Substitutions in a minibinder against an archaeal HD domain protein

A tryptophan on one helix of the target, an archaeal HD domain protein, lay at the center of the binding site, with the side chains of a 93-residue minibinder gathered around it.

Target sequence: MMKQILIKKTESKNIVEGAEEYATRMHAGQKRQYIAAAWLHDVVEDTSATIGNIKNNFGGAMANIVAILTKGSNEEEYAKRFAKCKKEIALIKLADFYDNTSMLIHLDKKHKEQYTYFAEKFYLPLARKLNKSLYEKIKNNIDGVRPKT

Starting binder sequence: MKIVEIELSDEDYKIYELLLKNIGKGLSKKEVAIILAYVYADLLSRKAKLSNEEIFEFLYDQFGPKILSEKEIRKIIKKTNKRKRIMKILYGE

Predicted structure:
């Protein structure tokens, strides 16, 4: 079966690429950096690895993104962070939050209340500002499970 | 032995090269294996279009059961699929 992966760099260059082609390539690299940071965040959460280890292995830029994505002890301060970080990082968190809410109907009352609270206070206002489509998606999931007072 | 060739743009290659070549400074053998497993799962899923079971077989052959358990490998695949959903949500990819 498959035993090995060989990664090859695309032979770039001999001609100056157009501005649209250049922008697309740079945007693709930025997306990969944020996804790699999400993997490294999962490593930090699941193991004894530290942000310092991430910095030493992968550099300061990567470590900074991982640090933003990594929860501290205060979940409200964590949520507030995304209103102040780069839009691209905030959007990753919002998409993650939306993905988590797609299974809310199957969760117990405590989890529904937690998601509703954080959505109403932090993530819905943020999504409304940054991405209307994602806002509507999150709102629809939250509305379907909002606890009655 | 089969080789899966995966071709990356300069900028994507830079990120994967960073992860693959500089790994190991102050990280445990297991931490290194988890990072590599994420990289491999992503490439096999997105570029080689392998099924979850094919990816599991590859990762288990590389890391299991001594370094990563079946449960840990399945968790990595599940998280890789979540990240793929996130990229689709944000960028249509």
């Amino acid at each position: 079966m498959m035993k090995q992966i060989l990664i090859k760099k695309t032979e770039s260059k001999n001609i100056v690429e157009g501005a649209e082609e250049y922008a697309t390539r740079m945007h693709a690299g930025q997306k990969r950096q944020y996804i790699a940071a999400a993997w490294l965040h999962d490593v930090v959460e699941d193991t004894s690895a530290t942000i310092g280890n991430i910095k030493n292995n992968f550099g300061g830029a990567m470590a900074n993104i991982v640090a933003i994505l990594t929860k501290g002890s205060n979940e409200e301060e964590y949520a507030k962070r995304f209103a102040k970080c780069k839009k691209e990082i905030a959007l990753i968190k919002l998409a993650d939050f939306y993905d988590n809410t797609s299974m809310l109907i199957h969760l117990d009352k405590k989890h529904k209340e937690q998601y509703t609270y954080f959505a109403e206070k932090f993530y819905l206002p943020l999504a409304r500002k940054l991405n209307k489509s994602l806002y509507e998606k999150i709102k629809n999931n939250i509305d379907g499970v909002r606890p009655k007072t | 032995m089969k080789i899966v060739e995966i071709e990356l743009s300069d900028e994507d290659y830079k990120i994967y090269e960073l992860l693959l070549k500089n790994i190991g400074k102050g990280l445990s053998k297991k931490e290194v294996a988890i990072i590599l497993a994420y990289v491999y799962a992503d490439l096999l899923s997105r570029k080689a279009k392998l099924s979850n079971e094919e990816i599991f077989e590859f990762l288990y052959d590389q890391f299991g059961p001594k370094i990563l358990s079946e449960k840990e490998i399945r968790k990595i695949i599940k998280k890789t699929n979540k990240r793929k959903r996130i990229m689709k949500i944000l960028y249509g990819e």

That tryptophan, Trp39, met the binder's first and second helices. The binder's N-terminal strand paired with target residues 4 to 8, and its fourth helix faced the target's Asp42, Asp46, Asp96 and Asp99. All structures and outcomes here came from prediction, and none was measured in an assay. Each trial was made on the working design, the best so far, and compared with it.

Trial 1. Leucine 18 was changed to lysine and tyrosine 38 to glutamine. The leucine, in helix 1, had rested on target Phe58, and the tyrosine, in helix 2, on target Trp39 and Asp42. The ranking was essentially unchanged, and neither substitution was kept. The lysine only grazed Phe58, while the glutamine stayed against Trp39 and hydrogen-bonded to its backbone, perhaps offsetting the lost packing.

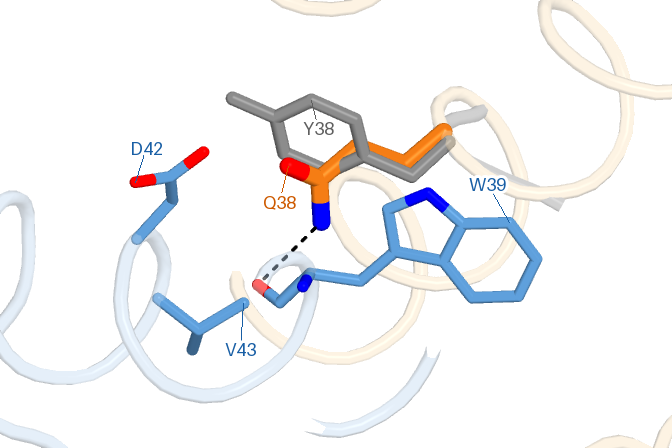
Tyrosine 38 to glutamine near target Trp39, Asp42 and Val43, with the old side chain gray, the new one orange and target residues blue. The close-ups each come from a single predicted structure, whose polar contacts are dashed; the discussion ignores those that don't recur across predictions.

Trial 2. Helix 1 received tyrosine 16 to tryptophan and asparagine 22 to tyrosine. The original tyrosine had lain against target Trp39, and the asparagine had just reached target Asn57. The pair was computed to be neutral and was dropped. The tryptophan met target Ile7 instead of Trp39, and the new tyrosine covered target Asn53, Asn57 and Phe58. Helix 1 lost some contact with the target's Arg25 and Arg32, so gains and losses may have cancelled.

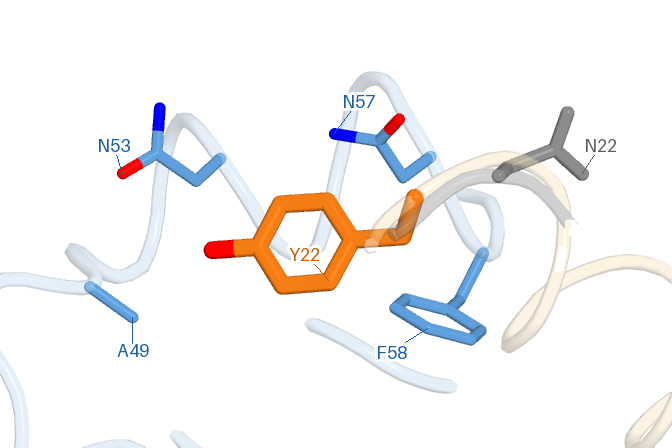
Asparagine 22 to tyrosine near target Ala49, Asn53, Asn57 and Phe58, with the old binder laid onto the new pose.

Trial 3. Arginine 46, in helix 2 and close to the like charge of target Arg32, became asparagine. No appreciable change was predicted, and the arginine stayed. The asparagine found no lasting partner, and the binder's Lys47 now sat near Arg32, so one repulsion may simply have replaced another.

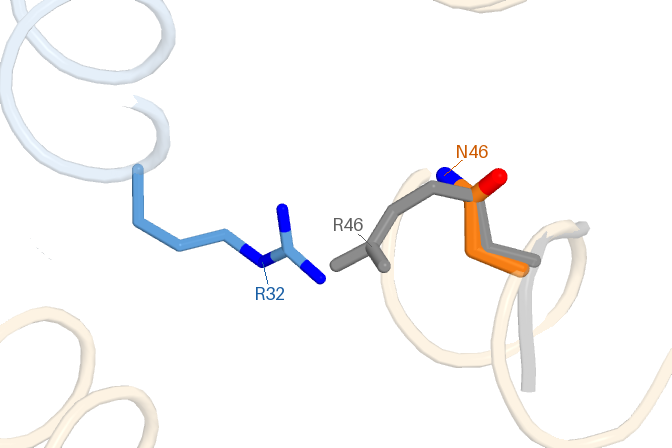
Arginine 46 to asparagine near target Arg32.

Trial 4. Tyrosine 38 to methionine was combined with arginine 83 to proline. The tyrosine had contacted target Trp39 and Asp42; the arginine, in helix 4, had touched target Ala38 and formed salt bridges with Asp42 and Asp96. The variant ranked far lower and was discarded. No reliable binding arrangement emerged. Proline was the likelier cause, since it removes the charge and disrupts helical hydrogen bonding, and position 38 had tolerated glutamine, but the substitutions were not tested separately.

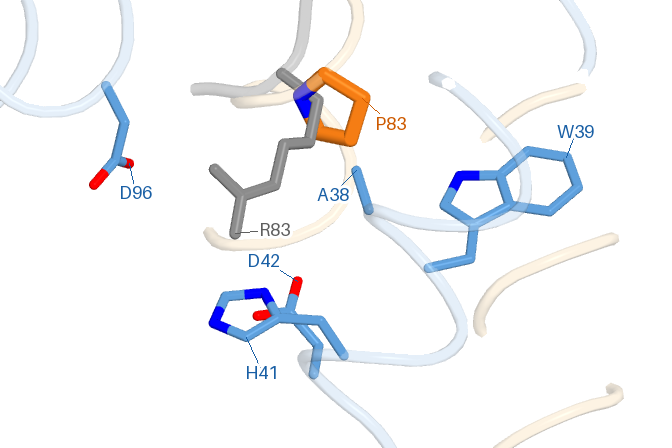
Arginine 83 to proline, with target Ala38, Trp39, His41, Asp42 and Asp96.

Trial 5. Arginine 85, which formed a salt bridge from helix 4 to target Asp99, was changed to tyrosine. This was predicted to destabilize the complex greatly and was rejected. The ring lay against target Leu134 and Lys137, the salt bridge was gone, and more distant contacts with Trp39 and Phe58 lapsed. Neutral packing apparently could not replace a positive charge on this acidic surface.

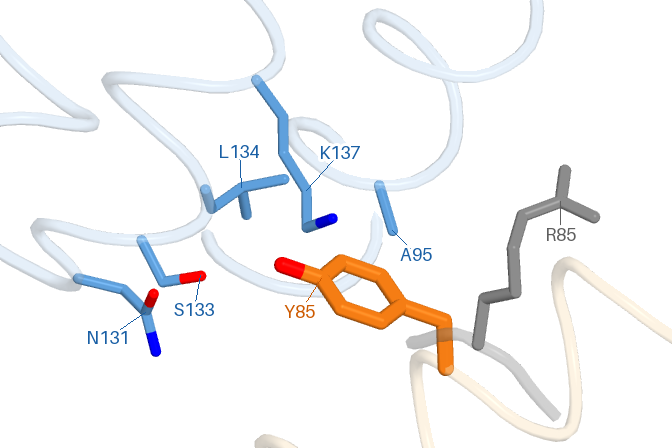
Arginine 85 to tyrosine near target Ala95, Asn131, Ser133, Leu134 and Lys137, with the old binder laid onto the new pose.

Trial 6. Asparagine 22 became phenylalanine, and aspartate 61, in helix 3, became glutamine. They had only brushed target Asn57 and Lys3, respectively. The result ranked level with the working design, which was retained. The phenylalanine spread over target Ala49, Asn53, Ile54, Asn57 and Phe58, and the glutamine touched Met2, but the binder's Glu11 traded its salt bridge to Arg25 for one to Arg32. As in trial 2, a ring at position 22 added contacts without a net predicted gain.

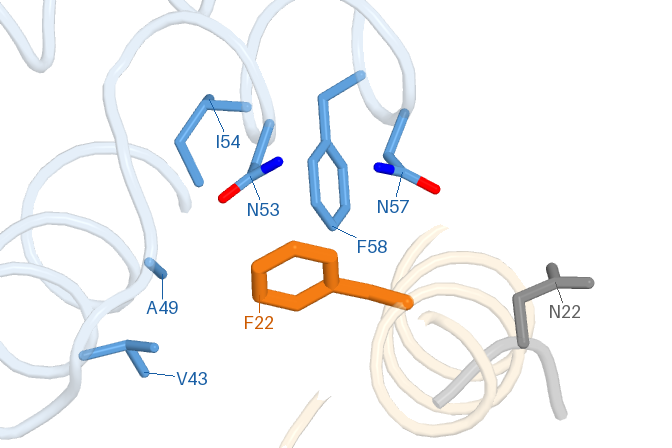
Asparagine 22 to phenylalanine near target Val43, Ala49, Asn53, Ile54, Asn57 and Phe58, with the old binder laid onto the new pose.

Trial 7. Leucine 44, in helix 2 against target Met2 and Ile5, was changed to tryptophan. The computed effect was negligible, and leucine remained. The tryptophan kept only the Ile5 contact, suggesting that this hydrophobic spot accepted extra bulk without rewarding it.

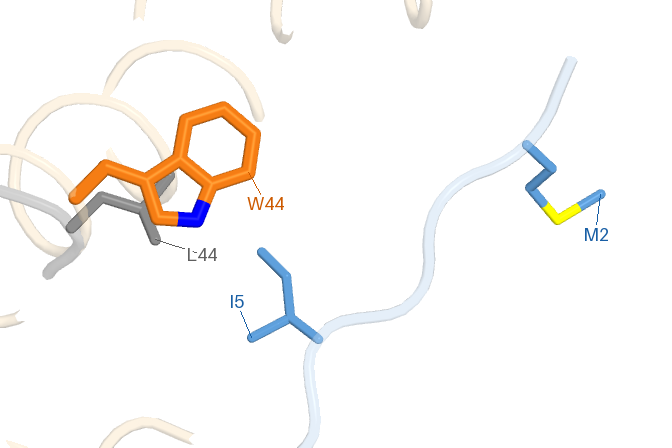
Leucine 44 to tryptophan beside target Met2 and Ile5.

Trial 8. Glutamate 11 to glutamine was paired with valine 39 to arginine. The glutamate, in helix 1, had contacted target Met26 and formed a salt bridge with Arg25; the valine, in helix 2, had touched target Trp39. Neither gain nor loss was predicted, and both were set aside. The glutamine merely skimmed target Gly29, so the salt bridge seemed dispensable. The arginine stayed on Trp39, plausibly because its long side chain can lie along an aromatic ring.

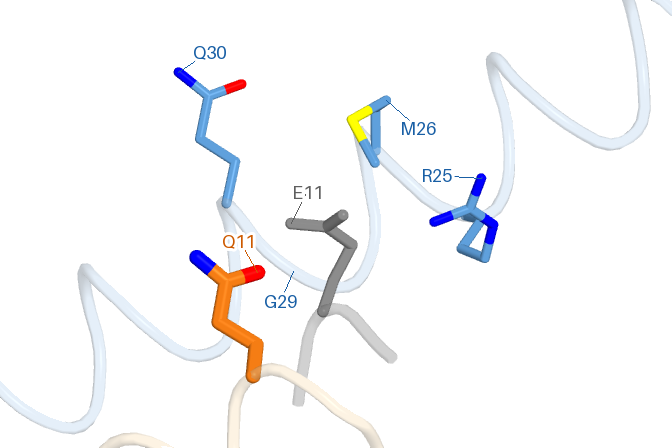
Glutamate 11 to glutamine near target Arg25, Met26, Gly29 and Gln30.

Trial 9. Leucine 27 was changed to serine and phenylalanine 58 to leucine. The former, in a loop, had met target Asn53 and Asn57; the latter, in helix 3, had covered target residues 2 to 5. The ranking hardly moved, and the pair was not adopted. The serine had no consistent contact, the new leucine touched only target Lys3, and the binder shifted. Fresh contacts with target Thr47, Ser48 and Asn57 may have compensated.

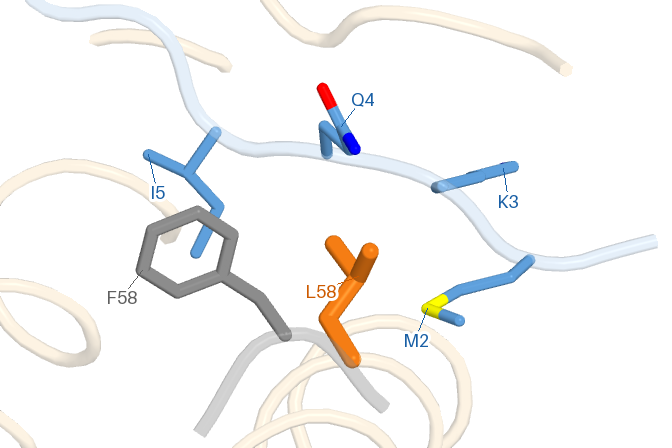
Phenylalanine 58 to leucine beside target Met2, Lys3, Gln4 and Ile5.

Trial 10. Glutamate 11 became methionine, and tyrosine 13 became phenylalanine. These helix 1 residues had contacted target Arg25 and Met26, and target Ile7 and Lys9, respectively. The variant ranked about the same and was not carried forward. The methionine settled on target Gly29, again suggesting little need for the Arg25 salt bridge. The phenylalanine kept both of the tyrosine's contacts, which apparently required only the ring.

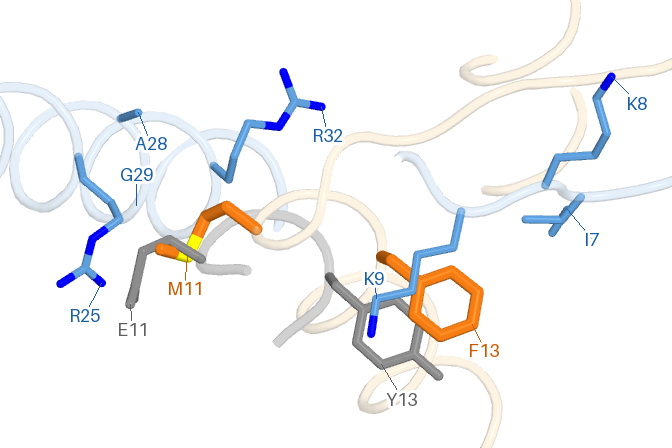
Glutamate 11 to methionine and tyrosine 13 to phenylalanine, with target Ile7, Lys8, Lys9, Arg25, Ala28, Gly29 and Arg32.

Trial 11. Lysine 79, in helix 4 and salt-bridged to target Asp42 and Asp46, was changed to arginine. The substitution was predicted to stabilize the complex and entered the working design. Arginine held the same partners, and its broad guanidinium group may have bridged the two carboxylates better. The binder's Ile34 also reached target Val43, and its Tyr38 hydrogen-bonded to Asp42, although both contacts had appeared in trial 7 without benefit.

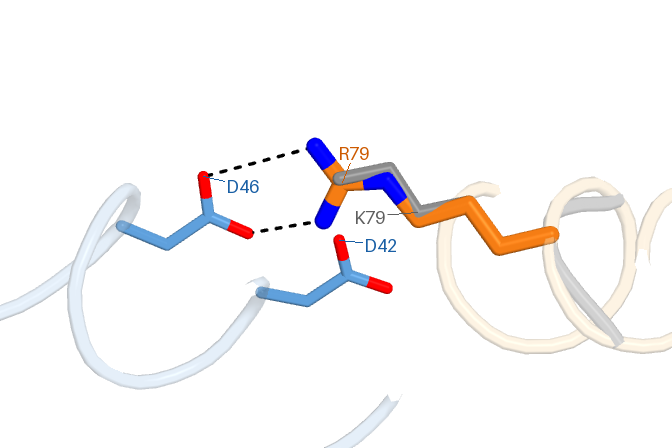
Lysine 79 to arginine beside target Asp42 and Asp46.

Trial 12. Glutamate 7, in the strand, and isoleucine 23, in a loop, were each changed to alanine. The glutamate had been in marginal contact with target Lys8 and Thr10, and the isoleucine with target Asn57 and Phe58. The pair was computed to be favorable, and both joined Arg79 in the working design. The binder's Ala7 rested on Lys8, Ala23 remained peripheral, and Asn22 gained a backbone hydrogen bond to Asn57. Smaller side chains may have allowed a closer fit, but other contacts were lost, and neither substitution could be credited alone.

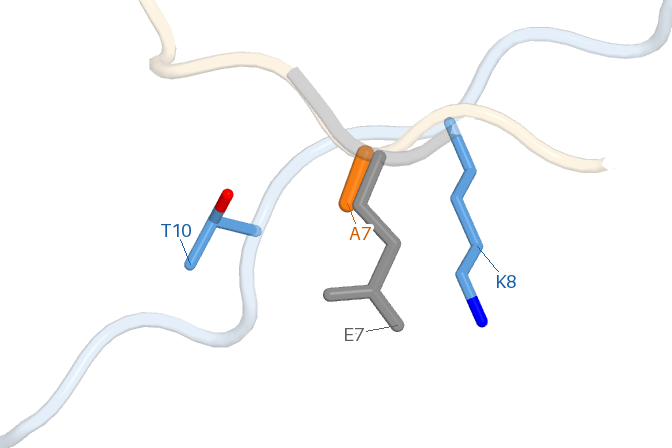
Glutamate 7 to alanine near target Lys8 and Thr10.

Trial 13. Glutamate 5 to leucine came with aspartate 12 to glutamate. The strand glutamate had touched target Leu6 and formed a salt bridge with Lys8, and the helix 1 aspartate had lain against target Arg32. The predicted effect was neutral, so the working design stood. The leucine lay across Leu6 and Lys8, perhaps exchanging charge pairing for comparable nonpolar contact, while the longer acid stayed on Arg32.

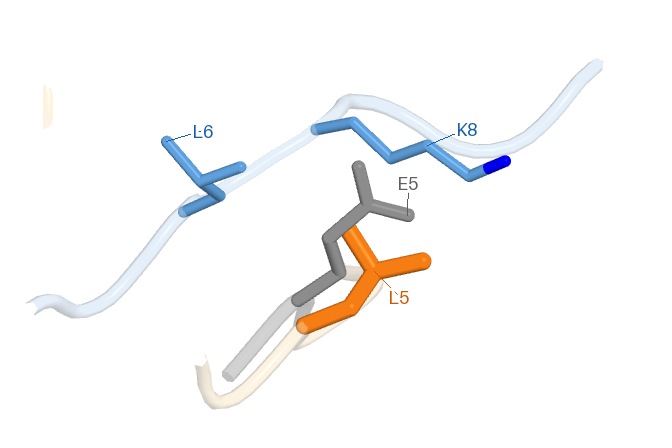
Glutamate 5 to leucine beside target Leu6 and Lys8.

Trial 14. Isoleucine 3, on the strand against target Leu6, became methionine. It ranked neither higher nor lower and was not kept. Methionine retained Leu6 and also reached target Gln4, an addition that apparently mattered little.

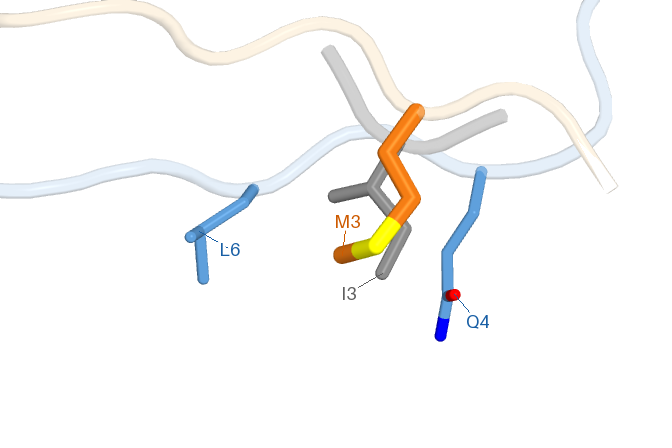
Isoleucine 3 to methionine beside target Gln4 and Leu6.

Trial 15. Isoleucine 3 was changed to tyrosine and glutamate 31 to aspartate. The isoleucine had touched target Leu6. The glutamate, in helix 2, had contacted target Val43, Thr47 and Ala49, hydrogen-bonding to Thr47 and the Ala49 backbone. A predicted loss followed, and both were rejected. The tyrosine met Gln4 and Leu6, as the neutral methionine had, whereas the aspartate kept Val43 and Thr47 but lost Ala49. The shorter reach was thus the likelier cause, though a cost from the tyrosine could not be excluded.

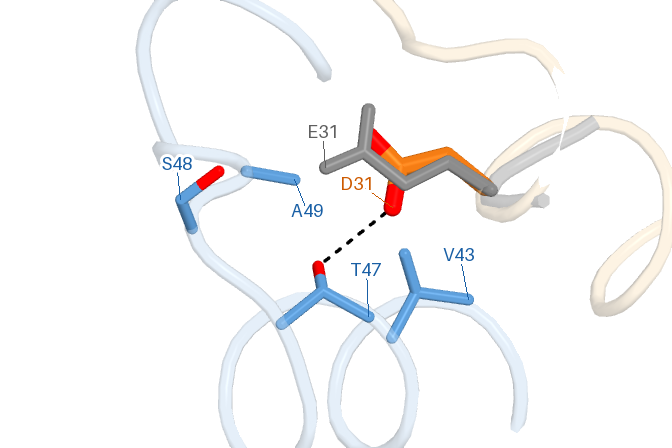
Glutamate 31 to aspartate near target Val43, Thr47, Ser48 and Ala49.

The best design was that of trial 12, carrying lysine 79 to arginine, glutamate 7 to alanine and isoleucine 23 to alanine. It ranked far higher than the start, and its interface was predicted with confidence.

Final binder sequence: MKIVEIALSDEDYKIYELLLKNAGKGLSKKEVAIILAYVYADLLSRKAKLSNEEIFEFLYDQFGPKILSEKEIRKIIKRTNKRKRIMKILYGE

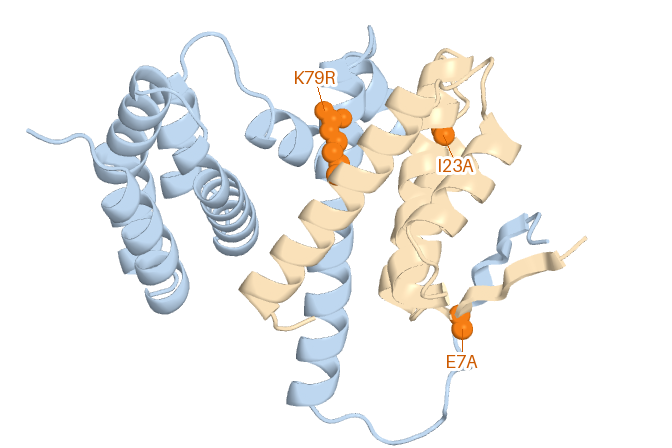
The final complex, with the target pale blue, the binder pale orange and side chains that differ from the start as orange spheres.

Overall, the predictions favored a binder that met the target's aspartates with positive charge from helix 4: arginine at 79 for Asp42 and Asp46, at 85 for Asp99, and probably at 83 for Asp42. The best model also paired the backbone of binder residues 2 to 8 with the target's strand, surrounded target Trp39 with Tyr16, Leu19, Tyr38 and Val39, and set binder Ile86 and Leu90 against target Ala95, although several of these positions were never varied. Alanines at binder positions 7 and 23 were favored as a pair, and position 31 appeared to need glutamate's length to reach the target's Ala49 backbone. Larger side chains at 3, 22 and 44 brought no computed advantage. The predictions argued against tyrosine in place of the charge at 85 and, less directly, against proline within helix 4 and a shortened acid at 31.